# Nanobody design against a PD(D/E)XK endonuclease domain-containing protein

The target, a PD(D/E)XK endonuclease domain-containing protein: MSTYKVGRSGEHLAAYFLLQYFDEIFEPNPTARYDFLVMKDDIPYKIQVKTSESTYHHRNKELVRWDIKKRVNRIKKDYNENEVDIFAFCYLPYDQIEFQPNRNLTATWQKELDYIKEVNPRKSLERSITIINALKENDI

The starting nanobody, numbered sequentially along the chain: QVQLQESGGGLVQPGGSLRLSCAASGDLFDAIYEGWYRQSPGKQRELVATIDEGGNTFHVYSVKGRFTISRENAKNAWYLQMNSLKPEDTGVYYCHAEFSGGRHSWGQGTQVTVSS

Modelled complex:
């Protein structure tokens, strides 16, 4: 599957779960630094989808890895907390997605393949929203 | 109905360590995460750290590298290891469980005082 189709497939999977929770979903202009803007109770959240279809082995474990950094002029750069609120980490071979808040993440995110089988996308989304909301209240 | 109880608070000198424990009575099966909040004098209660069933952790910047949340599923318990304590860590620490639909459970709080 082409890199474009892989990315679009992950975005559609994320949208499936986002539509079940959020009041509205918007796709931004192509130059935006996120894939979706979603609204719940008039509060906006910026969602970035990262999609993988492959694994690798490390220390007798089979792992999936996602690159959180974006590319700008062939240079990888981190997403800051204002550009993305929540990452959606998609592993296409299992039709699985795990949402995580964009707070204190490393440059890459990785999980054991057996862990990915057990992910509950809806719980991970609710957790992410609740953490982001709690942090926004602290900043006020 | 889940009831939470903290233990392990106390008085400690700067640079010292404490380990907070939370014991839950009841079923945590549908919890979306467990965590710790704190309330410093004159401030609102703030999130400190979370852990979910998959072992994903989050720590606020002010405690990252010094505090570590952990979970012991077999005991329905989670912990906050607090190292390199500072006077600004003084406050009441609450354990917390979050459930779908905005439901929560809170402990009664345990005092942590960091003073010379």
């Amino acid at each position: 599957m082409s890199t474009y189709k892989v990315g679009r497939s992950g975005e559609h999977l994320a949208a499936y779960f986002l539509l079940q929770y959020f009041d509205e979903i918007f796709e931004p202009n192509p130059t935006a630094r996120y894939d979706f803007l979603v609204m719940k109770d008039d509060i906006p959240y910026k969602i970035q989808v990262k999609t993988s279809e492959s694994t690798y082995h490390h220390r007798n474990k089979e792992l999936v890895r996602w690159d959180i950094k974006k590319r700008v002029n062939r240079i990888k750069k981190d997403y800051n907390e204002n550009e993305v609120d929540i990452f959606a980490f998609c592993y296409l071979p299992y039709d699985q997605i795990e949402f995580q808040p964009n707070r204190n993440l490393t440059a890459t995110w990785q999980k054991e393949l057996d862990y990915i089988k057990e992910v509950n996308p809806r719980k991970s989304l609710e957790r992410s929203i609740t953490i982001i909301n709690a942090l926004k209240e602290n900043d006020i | 109905q889940v009831q939470l109880q903290e233990s392990g608070g106390g008085l400690v000198q700067p640079g010292g360590s404490l380990r907070l424990s939370c014991a839950a009575s009841g079923d945590l099966f549908d919890a979306i995460y467990e965590g710790w909040y704190r309330q410093s004098p004159g401030k609102q209660r703030e999130l400190v750290a979370t852990i979910d069933e998959g072992g994903n952790t989050f720590h606020v910047y002010s405690v990252k590298g010094r505090f570590t949340i952990s979970r012991e599923n077999a005991k329905n318990a989670w912990y906050l290891q607090m190292n390199s304590l500072k006077p600004e860590d003084t406050g009441v620490y609450y354990c917390h469980a979050e459930f779908s639909g905005g439901r929560h459970s809170w402990g009664q709080g345990t005092q942590v005082t960091v003073s010379s």

All structures, and every judgment of whether a change helped or hurt binding, came from computation rather than measurement.

1. In the presence of Ile32→Leu, Phe58→Ile and Ser100→Leu, predicted binding appeared enhanced. In CDR1, Leu32 kept its predecessor's packing against the target's Lys123 and Glu126, and added both packing and a backbone hydrogen bond with Arg127. In CDR2, the smaller Ile58 still met the target's Arg103 and Ile131 but traded Leu135 for Pro101. In CDR3, Leu100 gave up serine's hydrogen bond to the target's Glu126 and lay against Lys123. Leucine can pack along the greasy stems of lysine and arginine, which may have helped, although no substitution was tested alone. This variant became the parent sequence.

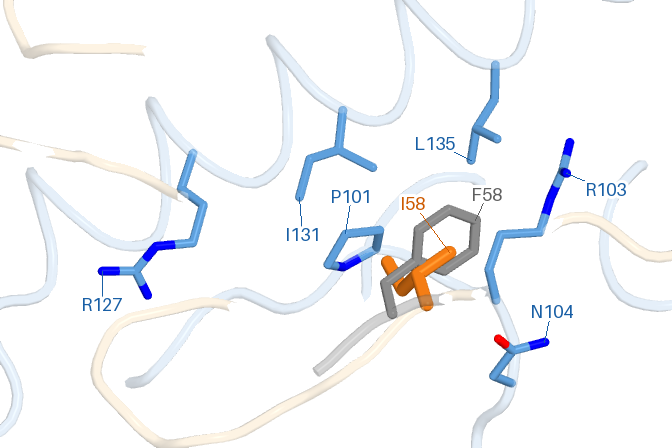
Phe58→Ile near the target's Pro101, Arg103 and Ile131, with the old side chain in gray, the new one in orange and target residues in blue. In every panel, a dashed line is a polar contact in that particular model; some don't hold up in repeat predictions, and the text doesn't count them.

2. Ala31→Leu, Tyr33→Ala and Ile58→Tyr, when placed in the parent sequence, seemed strongly unfavorable to predicted binding. No reliable pose emerged, so only the old contacts offered clues. Ala31 had made a backbone hydrogen bond to the target's Lys123, and Tyr33 had covered the helical residues Thr130 and Ile131. Alanine probably left that surface bare, while tyrosine may have crowded Ile58's place beside the target's Pro101 and Arg103.

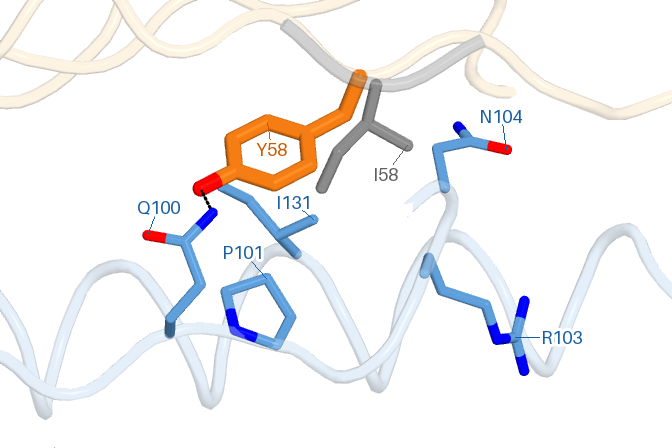
Ile58→Tyr with the target's Pro101, Arg103 and Ile131.

3. The bottom line on Phe29→Tyr, Leu32→Met and Ile58→Met was much poorer predicted binding. The complex could not be modelled with confidence. Phe29 had only grazed the target's Lys123, whereas Leu32 and Ile58 had packed against its helix and its Pro101–Arg103 stretch, respectively. Methionine is also hydrophobic, but its flexible, unbranched chain may have filled those sites less snugly.

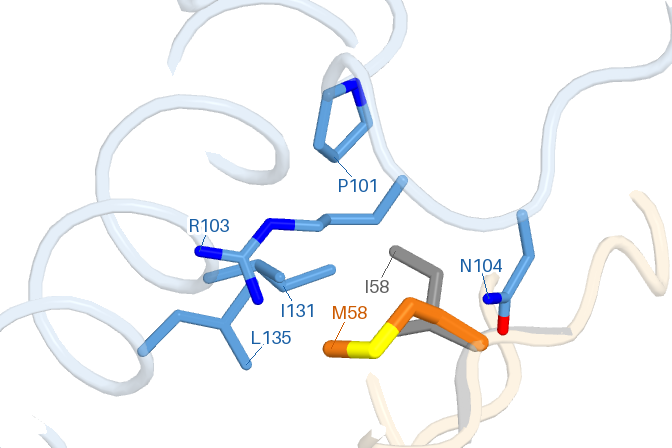
Ile58→Met, overlaid on the parent's pose, near the target's Pro101, Arg103 and Ile131.

4. If Thr50→Ala, Leu100→Asn and Gly101→Val were made, the prediction suggested, binding would be severely compromised. No convincing pose was found. Alanine shortened the CDR2 side chain that had rested on the target's Ile131, and asparagine replaced a nonpolar contact with its Lys123. Gly101 had hydrogen-bonded to the target's Glu126 through its backbone, a geometry that branched valine might have strained.

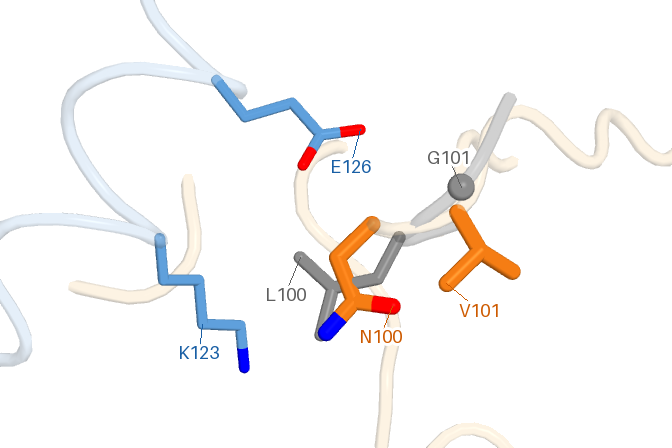
Gly101→Val and Leu100→Asn, placed on the parent's pose, beside the target's Lys123 and Glu126.

5. With Ala31→Leu and Thr50→Asn present, predicted binding appeared greatly diminished. The nanobody's placement was again uncertain. Ala31 had bonded to the target's Lys123 through its backbone, so a longer side chain offered no obvious gain. Asparagine lacks threonine's methyl group and was plausibly a poorer partner for the target's hydrophobic Ile131.

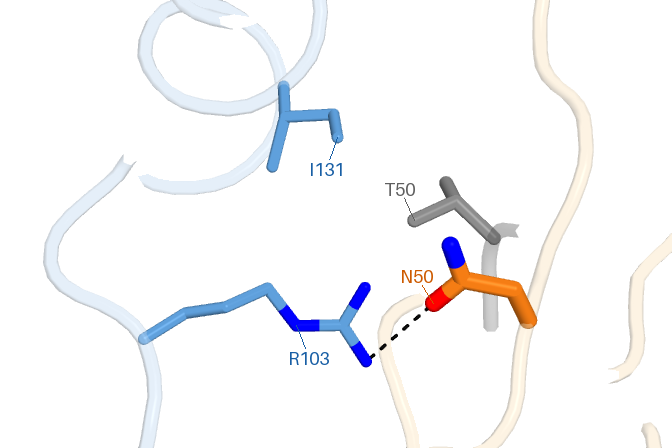
Thr50→Asn with the target's Arg103 and Ile131.

6. It seemed that Leu32→Tyr, Tyr33→Phe and Asn56→His were, together, highly unfavorable to binding in the model. They gave no trustworthy pose. Tyrosine put a broad ring where Leu32 had fitted among the target's Lys123, Glu126 and Arg127, and phenylalanine removed a hydroxyl near its Thr130. In CDR2, histidine may not have reproduced Asn56's hydrogen bonds to the target's Lys111 and Tyr115.

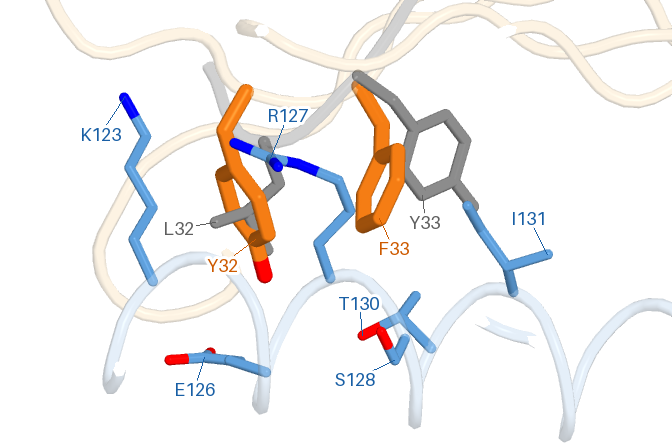
Leu32→Tyr and Tyr33→Phe, overlaid on the parent's pose, along the target's Lys123, Glu126, Arg127 and Thr130.

7. For Tyr33→Trp, Gly54→Ile and Leu100→Glu, the bottom line was improved predicted binding. Trp33 kept the packing on the target's Thr130 and Ile131, reached Ala134 and hydrogen-bonded to Thr130. An indole suits such a patch because it combines a wide nonpolar face with a hydrogen bond donor. Ile54 packed against the target's Tyr115, which glycine had hardly reached. Glu100 formed a salt bridge with the target's Lys123, though it also sat near the like-charged Glu126. These gains apparently outweighed the loss of the backbone hydrogen bonds from the nanobody's Ala31 and Leu32, and all three substitutions entered the parent sequence.

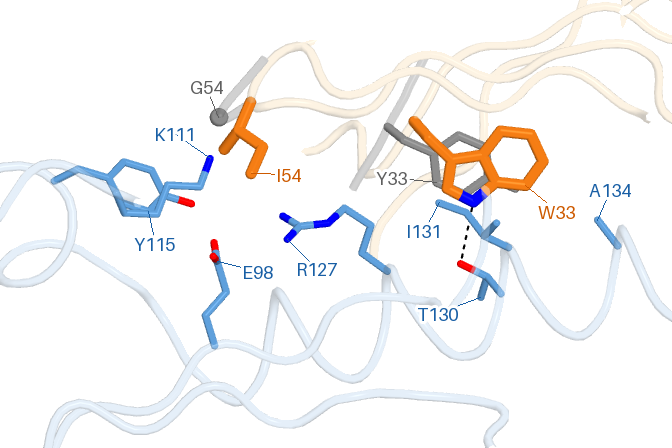
Tyr33→Trp and Gly54→Ile with the target's Tyr115, Thr130, Ile131 and Ala134.

8. Were Glu100→Gln and Gly101→Ala made, modelled binding would probably be badly compromised. The pair yielded no dependable pose. Glutamine removed the possible repulsion from the target's Glu126, but also the salt bridge to Lys123. Since uncharged residues had served at position 100 before, the loss of Gly101 was at least as plausible a cause: even a methyl group restricts the backbone shapes a loop can adopt.

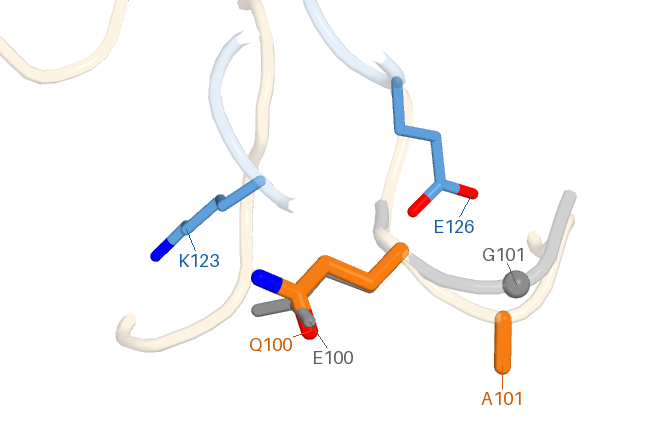
Glu100→Gln and Gly101→Ala, set on the parent's pose, near the target's Lys123 and Glu126.

9. In the presence of Leu32→Phe, Glu100→Tyr and Gly102→Arg, computed binding appeared sharply reduced. No binding mode stood out as reliable. Aromatic rings replaced both the leucine and the glutamate that had packed against the target's Lys123, possibly overcrowding that part of the helix. Gly102 had only skimmed the target's Glu126, and any attraction arginine offered there did not rescue the combination.

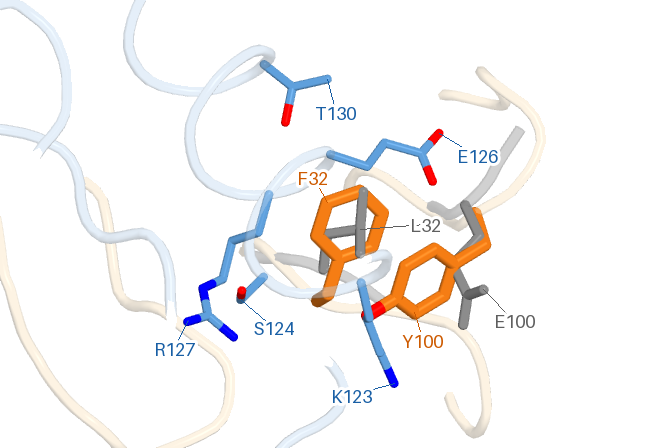
Leu32→Phe and Glu100→Tyr, overlaid on the parent's pose, with the target's Lys123, Glu126 and Arg127.

10. Glu53→Gln, Ile58→Thr and Gly102→Ser, placed in the parent sequence, seemed very unfavorable to predicted binding. The pose was too uncertain to interpret. Glu53 in CDR2 had lain against the target's Lys123 and Arg127 and formed a salt bridge with the latter, which neutral glutamine could not do. Threonine offered less hydrophobic surface to the target's Pro101 and Arg103, and serine may have stiffened CDR3.

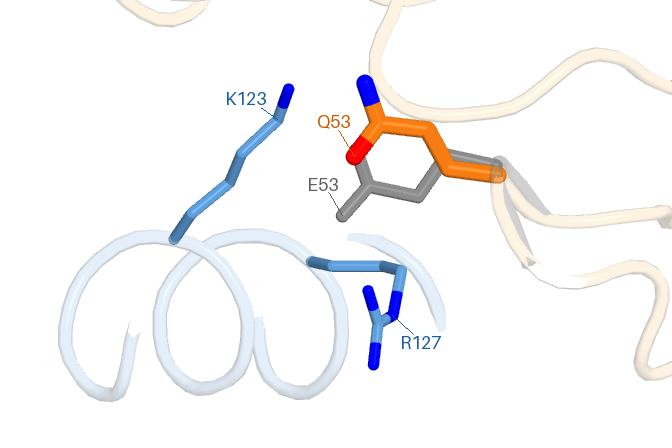
Glu53→Gln, placed on the parent's pose, beside the target's Lys123 and Arg127.

11. The verdict on Ile54→Gly and Thr57→Ser was better predicted binding. Local contacts did not explain it: restoring glycine gave up the packing on the target's Tyr115, and residue 57 only brushed its Asn104 either way. Farther off, CDR1 regained backbone hydrogen bonds, from Phe29 and Ala31 to the target's Lys123 and from Leu32 to its Arg127. A trimmer CDR2 may have let the nanobody settle differently against the helix. This became the parent sequence, in which Glu100 no longer bridged to the target's Lys123 but remained near Glu126.

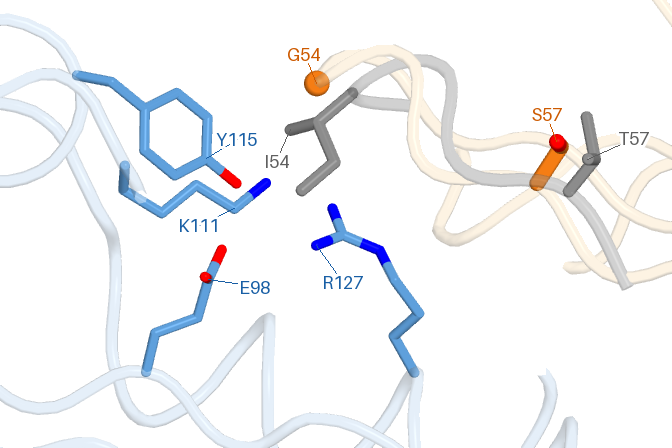
Ile54→Gly and Thr57→Ser with the target's Lys111, Tyr115 and Arg127.

12. If Thr50→Asn and Glu100→Leu were introduced, predicted binding would probably be far weaker. Asn50 still touched the target's Ile131, and Leu100 replaced the like-charge pairing with Glu126 by packing against it. However, the target's Arg127 lost both its backbone hydrogen bond from Leu32 and its salt bridge with Glu53. Relieving an apparent repulsion seemed to matter less than preserving the network around that arginine.

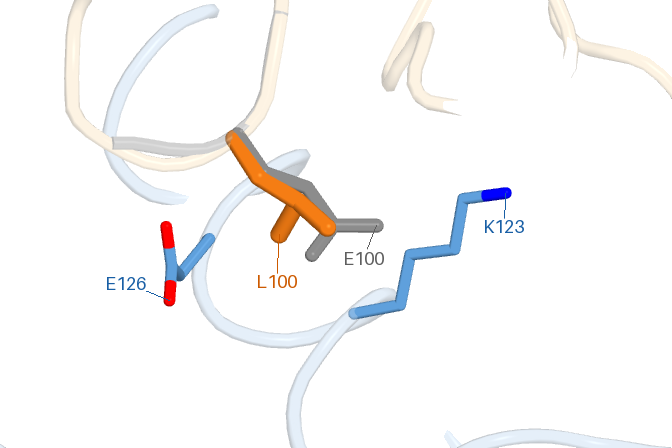
Glu100→Leu near the target's Lys123 and Glu126.

13. With Thr50→Asn, Ser57→Thr and Glu100→Leu, binding appeared markedly diminished in the prediction. This was the previous variant with threonine restored at position 57, on the fringe near the target's Asn104, and it produced no credible pose. Thr57 and Leu100 had both belonged to an earlier parent sequence, so suspicion fell more on Asn50 opposite the target's Ile131, though it was never isolated.

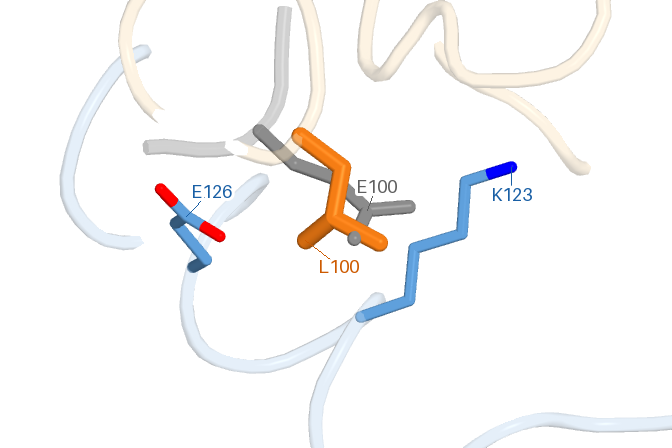
Glu100→Leu, overlaid on the parent's pose, with the target's Lys123 and Glu126.

14. It seemed that Ala31→Val, Thr50→Ala and Ile58→Val, added to the parent sequence, were deeply unfavorable to predicted binding. The model could not place this variant reliably. Trimming Thr50 and Ile58 probably loosened the packing on the target's Ile131 and its Pro101, Arg103 and Asn104. Valine also added branching at position 31, whose backbone had bonded to the target's Lys123.

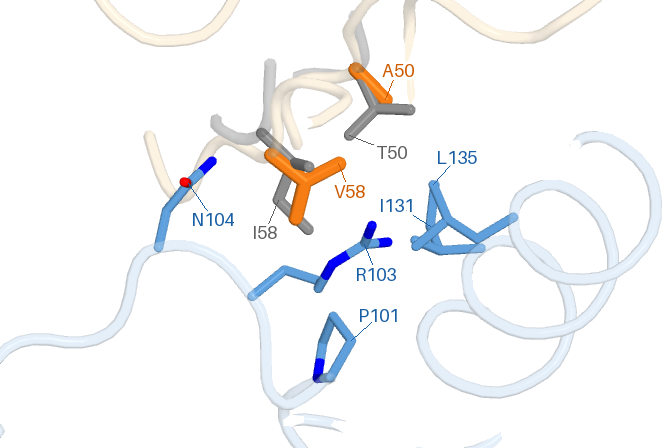
Ile58→Val and Thr50→Ala with the target's Pro101, Arg103, Asn104 and Ile131.

15. The bottom line on Trp33→Ala and Glu100→Leu was far poorer predicted binding. Ala33 still touched the target's Arg127 but lost tryptophan's packing on Ile131 and Ala134 and its hydrogen bond to Thr130. Leu100 rested on the target's Lys123. The backbone hydrogen bonds from the nanobody's Ala31 and Leu32 disappeared, and its Asp52 came near the target's like-charged Glu98. Losing the large ring was the likelier cause, though the two substitutions were not separated.

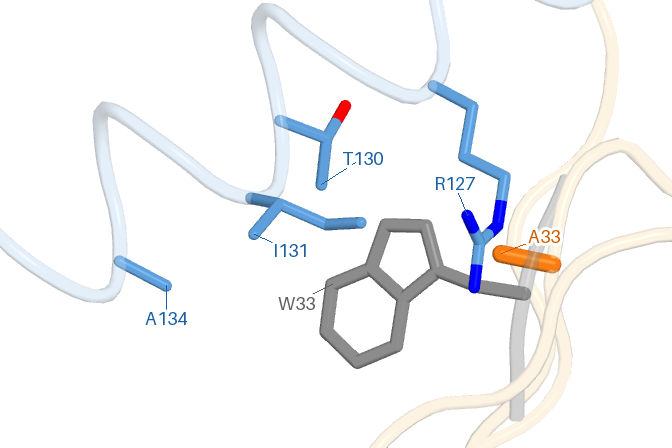
Trp33→Ala facing the target's Arg127, Thr130, Ile131 and Ala134.

16. If Ala31→Leu, Thr50→Asn and Glu100→Leu were combined, computed binding would probably suffer heavily. There was no dependable pose to inspect. As in variant 5, the substitutions enlarged the residue whose backbone had held the target's Lys123 and put a polar amide opposite its Ile131. Removing the negative charge near the target's Glu126 did not compensate.

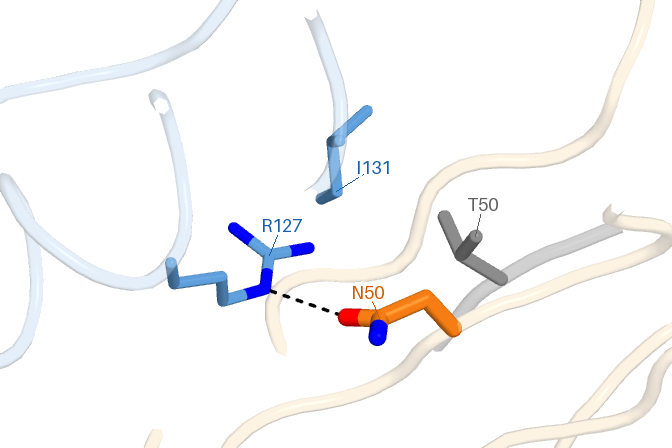
Thr50→Asn with the target's Arg127 and Ile131.

17. In the presence of Leu32→Tyr, Gly101→Gln and Gly102→Phe, predicted binding appeared greatly weakened. Gln101 kept the backbone hydrogen bond to the target's Glu126, and Phe102 added another while packing on its Tyr21, Glu126 and Ile129. Tyr32, however, lost leucine's contacts with the target's Arg127. Hydrogen bonds from the nanobody's Phe29, Ala31 and Trp33 also vanished, and its Glu98 approached the target's Glu126. The new CDR3 contacts apparently could not make up for the disruption of CDR1.

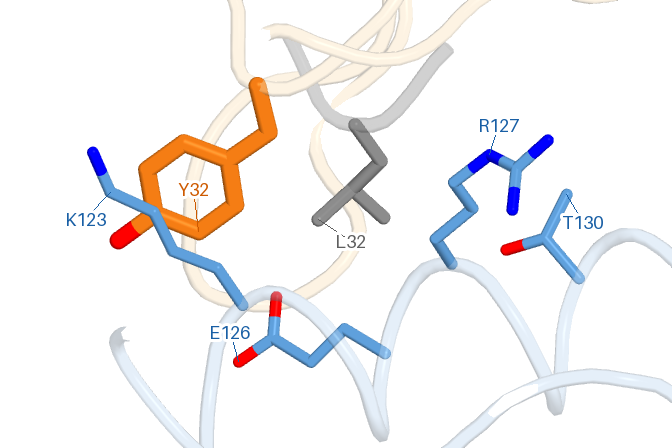
Leu32→Tyr with the target's Lys123, Glu126, Arg127 and Thr130.

Variant 11 was the best design overall, with a confidently modelled interface and far better predicted binding than the starting nanobody. It carried Ile32→Leu, Tyr33→Trp, Thr57→Ser, Phe58→Ile and Ser100→Glu.

Its sequence: QVQLQESGGGLVQPGGSLRLSCAASGDLFDALWEGWYRQSPGKQRELVATIDEGGNSIHVYSVKGRFTISRENAKNAWYLQMNSLKPEDTGVYYCHAEFEGGRHSWGQGTQVTVSS

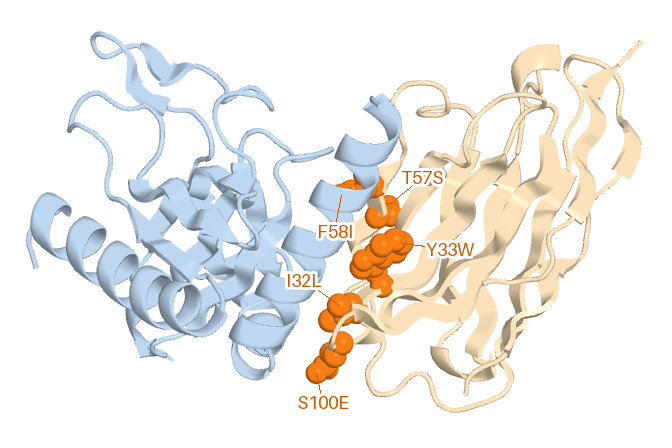
The whole final complex, with the target in pale blue, the nanobody in pale orange and side chains that differ from the start as orange spheres.

What did this target want? Since substitutions always came in groups, the preferences at single positions were inferences. The predictions favored a close fit to the target's helix from Lys123 to Asn138. At its charged end, that meant backbone hydrogen bonds from the nanobody's Phe29, a small Ala31 and an aliphatic Leu32, plus acidic side chains at 52 and 53 to pair with the target's Arg127 and Lys123. Farther along, they favored a large Trp33 across the target's Thr130, Ile131 and Ala134, with Thr50 against Ile131 and the framework's Leu47 against Ala134 and Leu135.

Beside the helix, the predictions favored a branched, hydrophobic Ile58 on the target's Pro101, Arg103 and Asn104, supported by hydrogen bonds from the nanobody's Asn56, His59 and Tyr61. They also favored a compact CDR2 with Gly54 and Ser57, and glycines at 101 and 102 near the target's Glu126, where Glu100 was tolerated despite its charge. They disfavored combinations that enlarged residue 31, put a ring at 32, shrank 33, neutralized 53, replaced Thr50 or Ile58, or added side chains to those CDR3 glycines.